Client: One exposed tyrosine on a loop stands out on this target, a broad aromatic ring with an asparagine right beside it. What should a binder put against it, and against the strands nearby? The target is a GRAM domain-containing protein from Shewanella, and the sequence may be just one domain of it.
Target sequence: MQEAPIKSSVATSQNGVARADGKLSVTEHLICFSPYNKTLGLGPYELQRKDIAKVEQCWGKGGGILPVTSDAIKITLVDGSVYQFILASPQEWVNLLNH
Starting binder, a 92-residue minibinder: QSLGLRLSSRLTRLLMELMNELDGMDEAALIEMSDEDMEWIMGQYRERVIGFAAFYLKNPDPENRRAAAAIFEAVLRRHFEVRREYFRRRAQ

Backbone model:
């Protein structure tokens, strides 16, 4: 990762019932997700911030049988692709990414 | 019988998924992780287990309840082992 991170924390990427824990970081130009377990197929991701269409708060899921709500964010890119991350302080991330 | 087998398979899958995530936290990841991040992710693992446990507390078969309790105990034990190892490495 070439640029210095502005914000970095542990996060959980989710796609339906699939989850991967990892590190989410944001720089001036990029959002990067690096999963701890690379075999799960959720990441690594490297997203251009200029490609973001919308960032909004959403909730995470508790593993498929019963929802367990945790605060999360949903990033929608201009091409329609969607990335979701369960993380601490989702409003801080939303404010940062919508700047 | 088949219901019991199916529930046991889901619990085993949850255990394997959580253990695989913990095993993916190699030494480099643990060195980079902050104390706040470690406590947050350990809290998330507890919430995942509690959500499953709440579901299985309503299972009418006591053998299924016993099996679920054993699996949840194993996951919680591994969770605390990872947390303890993290702080041990940083204590120098």
């Amino acid at each position: 990762m070439q640029e210095a991170p502005i914000k970095s924390s542990v996060a959980t990427s989710q796609n339906g019932v699939a989850r991967a824990d990892g590190k989410l970081s944001v720089t001036e130009h990029l959002i990067c997700f690096s999963p701890y377990n690379k075999t799960l197929g959720l990441g690594p991701y490297e997203l251009q911030r200029k490609d973001i269409a919308k960032v909004e708060q959403c909730w995470g899921k508790g593993g498929g049988i019963l929802p367990v709500t945790s605060d999360a964010i949903k990033i929608t890119l201009v091409d329609g692709s969607v990335y979701q991350f369960i993380l601490a302080s989702p409003q801080e991330w939303v404010n940062l990414l919508n700047h | 019988q088949s219901l019991g087998l199916r529930l046991s398979s889901r619990l085993t899958r949850l255990l394997m998924e959580l253990m695989n995530e913990l095993d993916g936290m190699d030494e480099a990841a643990l060195i980079e992780m902050s104390d706040e991040d470690m406590e947050w992710i350990m809290g998330q693992y507890r919430e995942r287990v509690i959500g499953f446990a709440a579901f299985y507390l309503k299972n009418p078969d006591p053998e299924n309840r016993r099996a679920a309790a054993a699996i949840f105990e194993a996951v919680l034990r591994r969770h605390f082992e990872v947390r303890r190892e993290y702080f041990r490495r940083r204590a120098q």

Consultant: That tyrosine is Y36, and its neighbor is N37. The rest of the site mixes greasy residues such as V10, L40 and I65 with charged ones: R19, D21 and K23. Every structure and every binding effect we discuss is computed, not measured. The binder has four helices, and each round tries its replacements on the working design, meaning the best so far.

Client: Round one is G24A, on the binder's helix 1. Does it give better affinity for the target than the starting design has?

Consultant: Yes, better affinity is predicted, so G24A enters the working design. The starting design has no reliable placement on the target, so there are no old contacts to compare. With the replacement, A24 rests against the target's Y36 and N37. A likely reason is that alanine adds a small greasy contact and suits a helix better than glycine does.

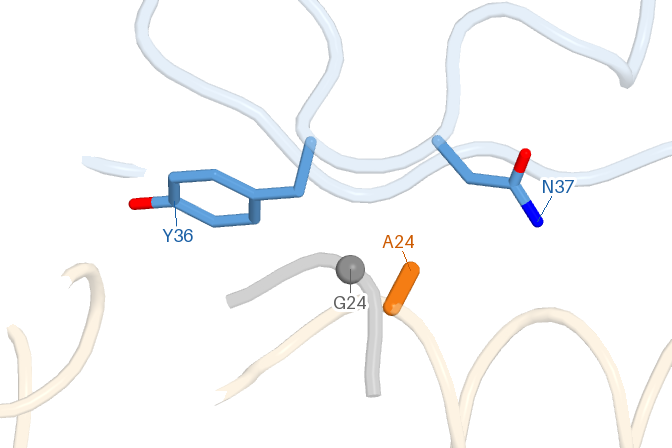
Close-up of G24A, with the old side chain in gray, the new one in orange and the target's Y36 and N37 in blue. These views use one predicted model apiece and draw its polar contacts as dashes; only those that persist from model to model count as bonds in the text.

Client: Next is Y86M, on helix 4. Does this variant bind the target more tightly than the working design does?

Consultant: No, it is predicted to bind far less tightly, and the working design stays as it was. Y86 has no steady contact with the target, yet with M86 the model can no longer place the binder with confidence. The contacts don't explain that.

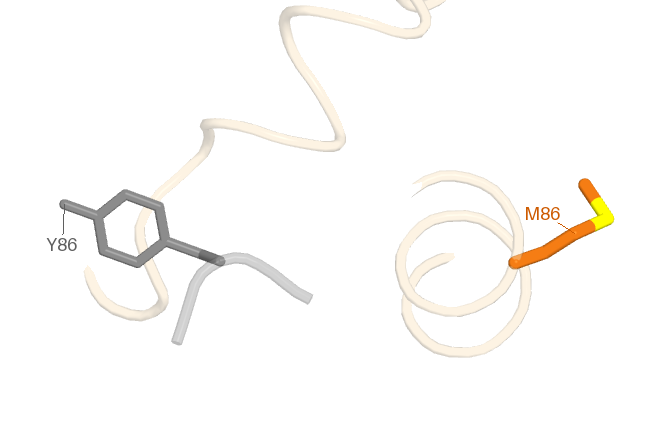
Close-up of Y86M laid onto the earlier design's pose, with no target residue close enough to be drawn.

Client: Then D37L, on helix 3. Does the variant outperform the working design at binding?

Consultant: No, it underperforms by a wide margin in the predictions, and D37 is kept. In the working design, D37 lies against the target's S9 and V10, its side chain hydrogen-bonds to V10's backbone, and it forms a salt bridge with K23. Leucine can make neither polar link, which probably matters here. No trustworthy pose remains.

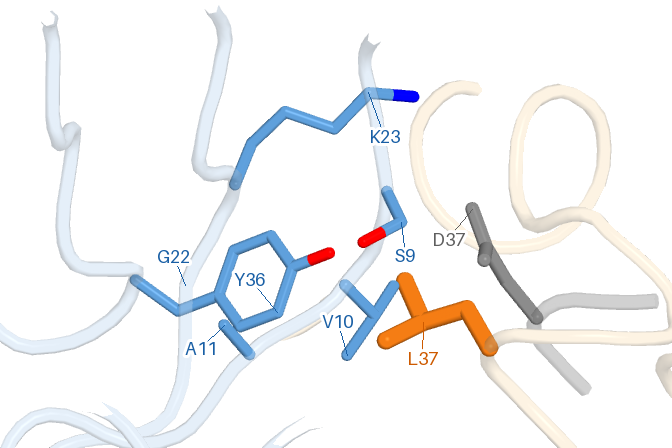
Close-up of D37L laid onto the earlier design's pose, with the target's S9, V10, K23 and Y36 among the residues drawn.

Client: Same position, now D37K. True or false: it would cost the binder some of its binding to the target?

Consultant: True, a large loss is predicted, and D37 stays. The contacts at stake are the same: S9, V10 and the salt bridge with K23. Lysine reverses the charge, so it would probably repel K23 where aspartate attracts it. Again the binder has no dependable placement.

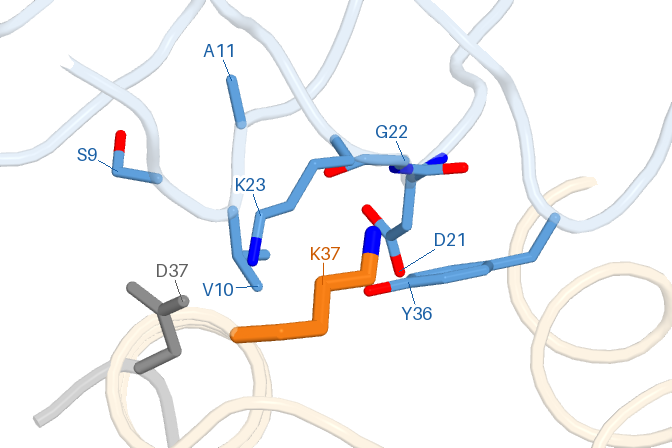
Close-up of D37K laid onto the earlier design's pose, with the target's S9, V10, D21 and K23 among the residues drawn.

Client: This round has four replacements together: E21N and A24K on helix 1, M25R in the loop after it, and F52S on helix 3. How's binding affected?

Consultant: Negatively, and strongly, by the prediction; none is carried forward. In the working design, E21 hydrogen-bonds to the backbone of the target's D21 and touches L40, A24 sits on Y36 and N37, M25 covers Y36, and F52 grazes I65. The variant has no convincing pose. Three of the four changes put polar or charged groups where greasy ones had been, a plausible cause, but the round can't say which one matters.

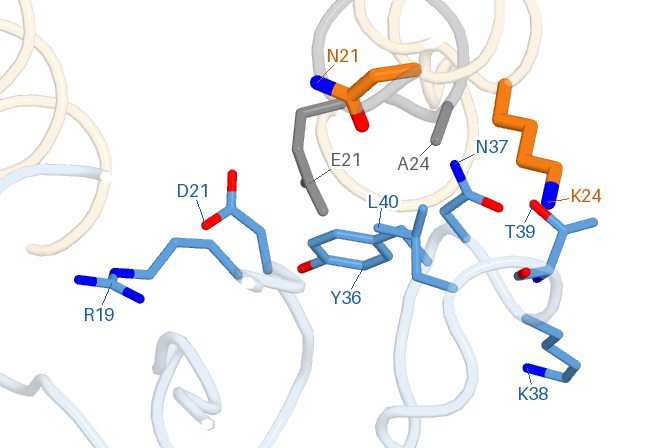
Close-up of E21N and A24K laid onto the earlier design's pose, with the target's D21, Y36, N37 and L40 among the residues drawn.

Client: Another set of four: L14K and E21P on helix 1, I41N and F55T on helix 3. Tag the variant better, worse or tie.

Consultant: Worse, and by a lot, in the predictions, so the working design is unchanged. There, L14 only just reaches the target's G63, E21 holds the D21 backbone, I41 sits on V10 and F55 on I65. The model finds no reliable pose for the variant. Proline tends to disrupt helices, and the other three replacements swap greasy side chains for polar ones. Any of these could contribute, and nothing here separates them.

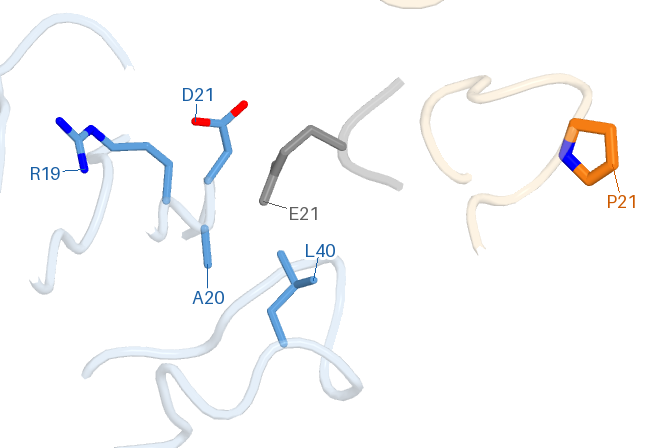
Close-up of E21P laid onto the earlier design's pose, with the target's R19, A20, D21 and L40 drawn.

Client: Now R10E on helix 1 with E32D on helix 2. Does the pair give the binder better affinity than the working design has?

Consultant: Yes, better affinity is predicted, and both are carried forward. Position 10 has no steady target contact before or after. E32 has none either, but D32 lies against the target's K23 and forms a salt bridge with it. That opposite-charge pairing is a reasonable explanation, though the two replacements were never tested apart.

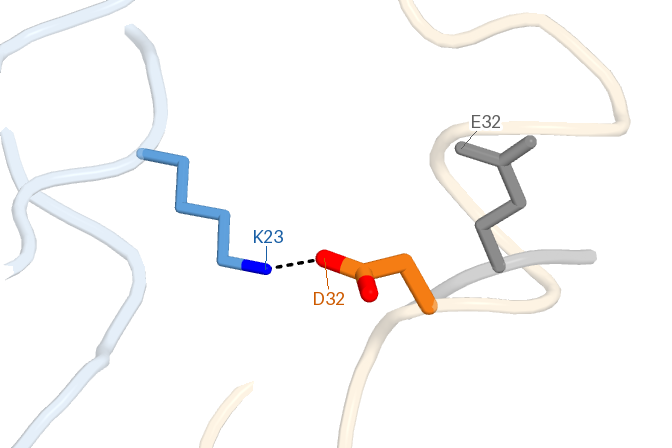
Close-up of E32D beside the target's K23.

Client: E47Q and R48E, neighbors on helix 3. Does this variant bind more tightly than the working design?

Consultant: No, it is predicted to bind less tightly, and neither is kept. R48 forms a salt bridge with the target's D21 despite having R19, a like charge, close by. E48 pairs with R19 instead, while Q47 gains only a faint touch on T69. The whole pose shifts: D37 and R78 pick up salt bridges with K23 and D21, but D32 loses its packing on K23 and M33 its contact with V10. The new charge pairs apparently don't make up for what is lost.

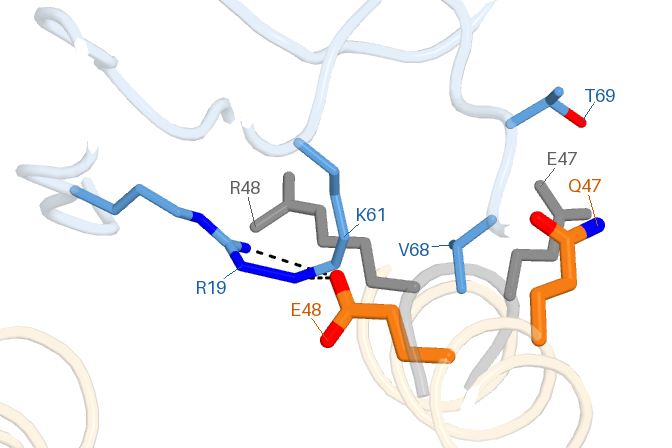
Close-up of R48E and E47Q, with the old binder laid onto the new pose and the target's R19, K61, V68 and T69 drawn.

Client: E21K, by itself. Does it outperform the working design?

Consultant: No, it is predicted to underperform, so E21 remains. E21 hydrogen-bonds to the backbone of the target's D21, although its own negative charge sits near that residue's. Lysine removes the like charge, yet it shows no salt bridge with D21, only contact with L40. The pose also moves, and A24 loses Y36, D32 loses its packing on K23, and Y45 loses D21. Those losses probably outweigh any relief in charge.

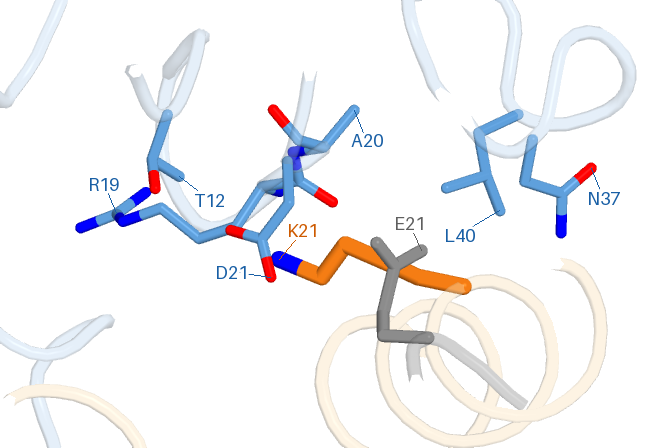
Close-up of E21K, with the target's R19, D21, N37 and L40 among the residues drawn.

Client: Four at once: E21D on helix 1, F52L on helix 3, and P60L and D61S in a loop. True or false: they would cost the binder some of its binding?

Consultant: False; a gain is predicted, and all four join the working design. The binder's D21 now hydrogen-bonds to the target's N37, though it still sits near the target's own D21. L52 keeps L66 but gives up the I65 contact that F52 had. Positions 60 and 61 have no steady target contact either way, and R48 now also lies against R19. The N37 bond may help, but the credit can't be divided.

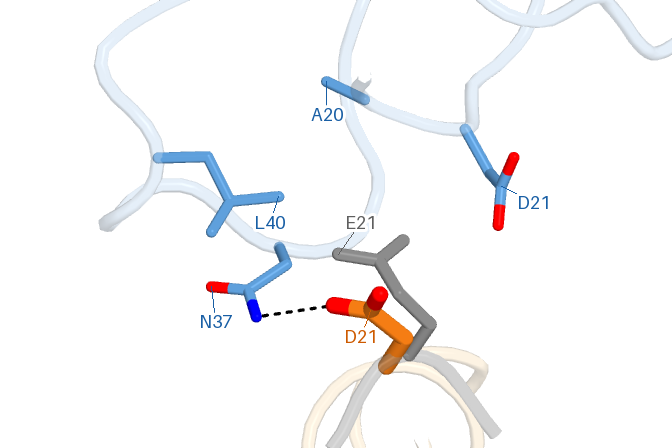
Close-up of E21D, with the target's A20, D21, N37 and L40 drawn.

Client: Next, M25I in the loop, I41L on helix 3 and I71L on helix 4. How's binding affected?

Consultant: Positively, according to the prediction, and all three are carried forward. Residue 25 covers the target's Y36 before and after, residue 41 keeps V10 and D21, and residue 71 has no steady target contact in either form. The contact lists don't account for the gain.

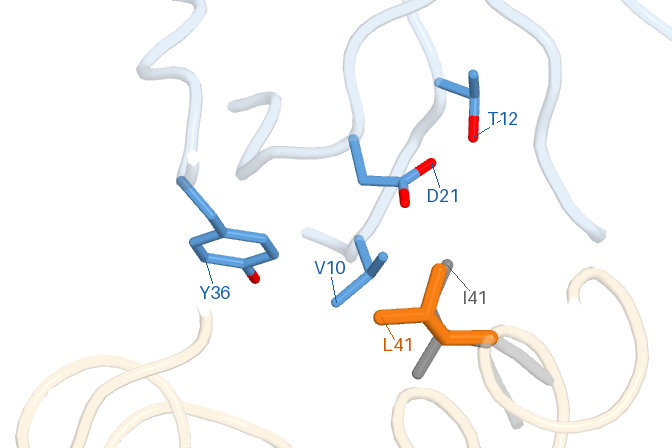
Close-up of I41L, with the target's V10, T12, D21 and Y36 drawn.

Client: Back to helix 1 with D21H. Better, worse or tie?

Consultant: Worse, by the prediction, so the binder keeps its D21. Aspartate hydrogen-bonds to the target's N37; histidine gives that up and bonds to the backbone of R19 instead. The new bond seems not to repay the lost one.

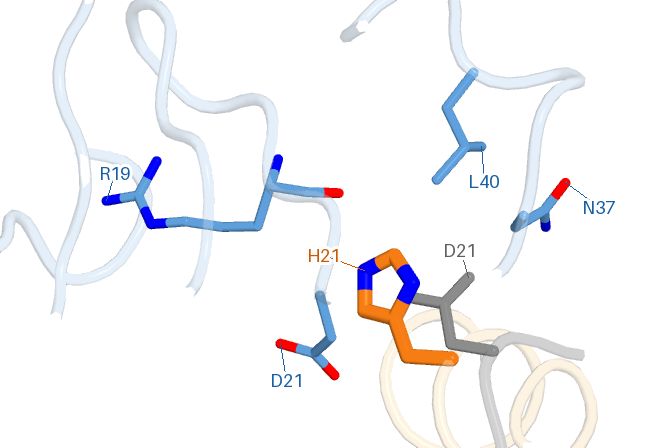
Close-up of D21H, with the target's R19, D21, N37 and L40 drawn.

Client: A29M on helix 2 and D37N on helix 3. Does this pair give better affinity than the working design has?

Consultant: No, much poorer affinity is predicted, and neither is kept. Residue 29 touches the target's Y36 in both forms. N37 on the binder still touches V10 but loses S9 and the hydrogen bond to V10's backbone. Nearby, M33 lets go of V10 and W40 of A11. Asparagine is close to aspartate in size but has no charge, which may matter near K23, though A29M could share the blame.

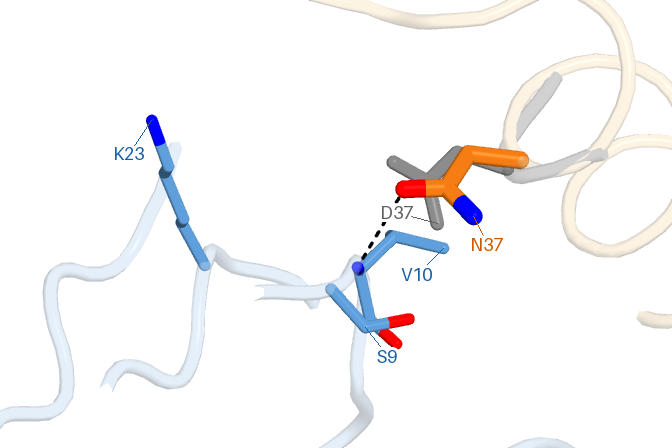
Close-up of D37N, with the target's S9, V10 and K23 drawn.

Client: A24V on helix 1 with R48S on helix 3. Does the variant bind more tightly?

Consultant: No, less tightly, by the prediction, and the working design stands. V24 touches Y36 as well as N37, where A24 touches only N37. R48, however, hydrogen-bonds to the target's T12 and forms a salt bridge with D21, and S48 has no steady contact at all. L14 gains I65, while binder D21 loses N37 and Y45 loses D21. Serine is probably too short and uncharged to replace arginine, but the valine isn't cleared either.

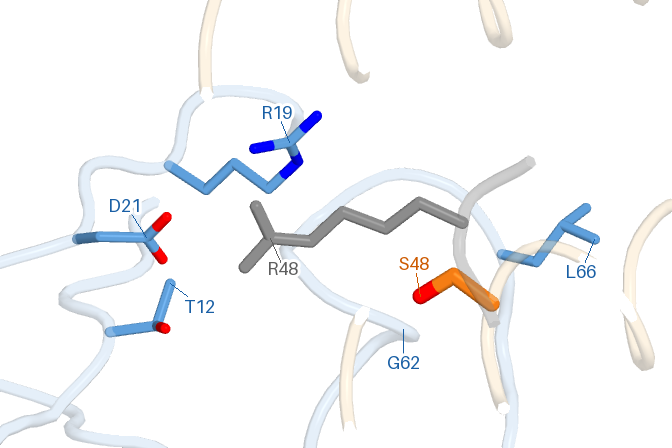
Close-up of R48S, with the target's T12, R19, D21 and L66 among the residues drawn.

Client: E47R, next door on helix 3. Does it outperform the working design?

Consultant: No, the two are predicted to perform about alike, so E47 simply stays. Glutamate brushes the target's T69 and S70, and arginine brushes those two plus V68. With contacts this faint, even a full charge reversal seems to matter little.

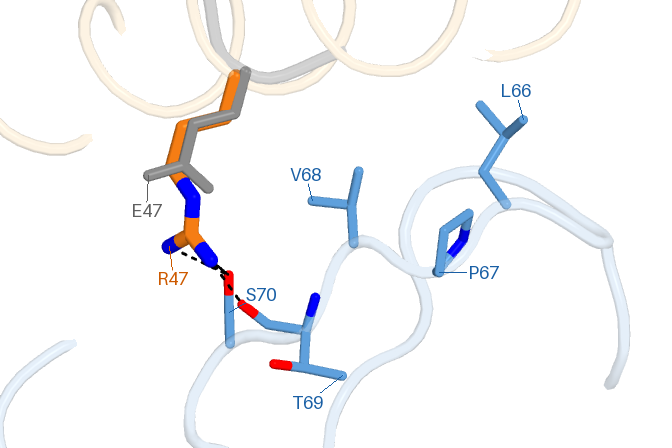
Close-up of E47R, with the target's V68, T69 and S70 among the residues drawn.

Client: R48Q and L52I, both on helix 3. True or false: the pair would cost the binder some of its binding?

Consultant: True, a loss is predicted, and neither is kept. Q48 trades R48's links to T12 and D21 for hydrogen bonds to the backbones of K61 and G63. I52 only skims L66, where L52 sits firmly on I65. L14 gains G63, but binder D21 loses N37, Q44 loses S70 and Y45 loses D21. Glutamine has no charge to offer the target's D21, a likely part of the cause, with L52I's share unknown.

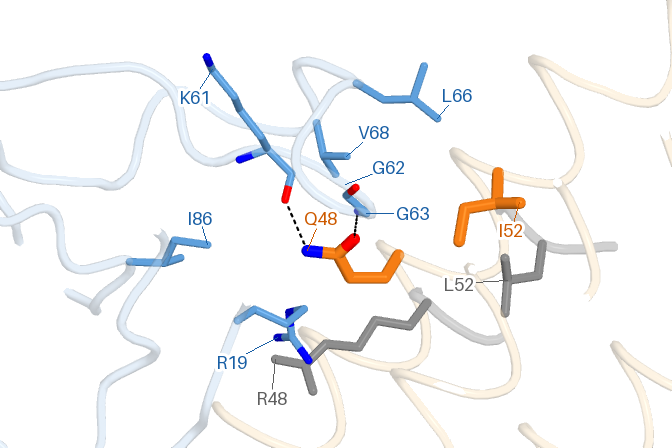
Close-up of R48Q and L52I, with the target's R19, K61, G63 and L66 among the residues drawn.

Client: I25V, in the loop after helix 1. How's binding affected?

Consultant: Negatively, by the prediction, so I25 stays. Isoleucine sits squarely on the target's Y36, while valine only grazes it. A28 gains contact with Y36, but A29 loses it, and W40 loses A11. Valine is one carbon smaller, which probably leaves the ring less well covered.

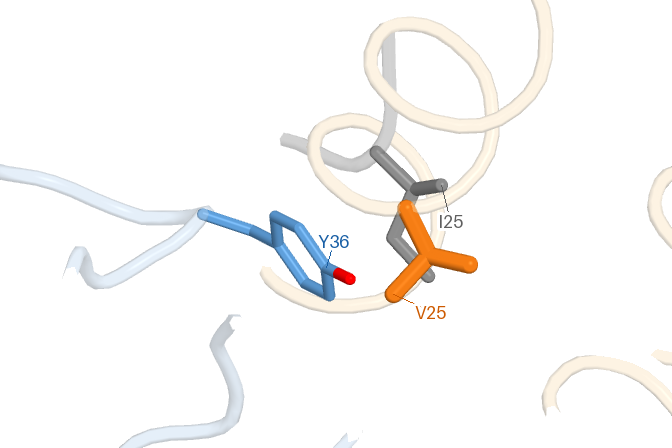
Close-up of I25V beside the target's Y36.

Client: M33F in a loop and L41E on helix 3. Better, worse or tie?

Consultant: Worse, by a large predicted margin, and the working design is unchanged. M33 lies on the target's V10 and Y36, and L41 on V10 and D21. The variant has no trustworthy pose. Glutamate would bring a negative charge towards D21 and lose leucine's greasy surface, a plausible cause, but M33F isn't tested separately.

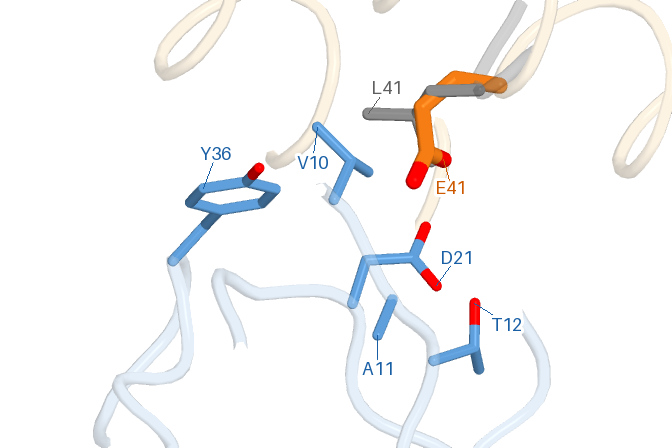
Close-up of L41E, with the target's V10, A11, D21 and Y36 among the residues drawn.

Client: So which design is the best overall, and what is its sequence?

Consultant: It is the working design as it stands after M25I, I41L and I71L joined the earlier gains. It is predicted to be far better than the starting design, with a confidently modelled interface, though whether it really binds is unknown.
Best design: QSLGLRLSSELTRLLMELMNDLDAIDEAALIDMSDEDMEWLMGQYRERVIGLAAFYLKNLSPENRRAAAALFEAVLRRHFEVRREYFRRRAQ

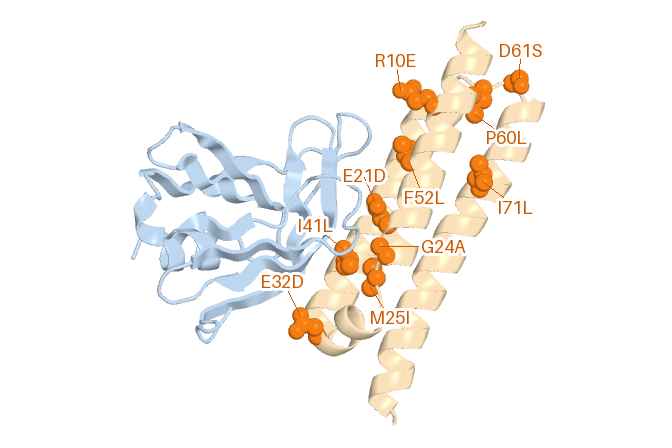
The whole final complex, with the target in pale blue, the binder in pale orange, and the side chains that differ from the start shown as orange spheres.

Client: What, then, does this target want from a binder?

Consultant: The predictions favor a greasy core ringed by well-placed charges. For the core, W40 covers V10, A11 and the I86 to A88 stretch, L41 and M33 share V10, and L52 and F55 sit on I65. Keep these positions greasy: the rounds that put polar groups at 41, 52 or 55 all fare far worse, though always in combination.

Around Y36 and N37, the fit is close. Position 24 favors alanine over glycine; lysine and valine there appear only in losing combinations. Position 25 favors isoleucine over valine, the one clean comparison there.

Among the charges, D37 is the firmest lesson. Leucine and lysine each fail badly alone, and asparagine fails alongside A29M. Position 21 favors a short acid that reaches N37: histidine loses to aspartate, and lysine lost to the earlier glutamate. R48 answers the target's D21, and glutamate, serine and glutamine all do worse there, each time with a partner change. D32 pairs with K23, a probable but unisolated gain.

Avoid reversing charge beside K23 or D21, and avoid trimming the side chain over Y36. Position 47, at the edge, looks tolerant. Be careful with Y86 too: it has no steady target contact, yet the predictions favor leaving it alone.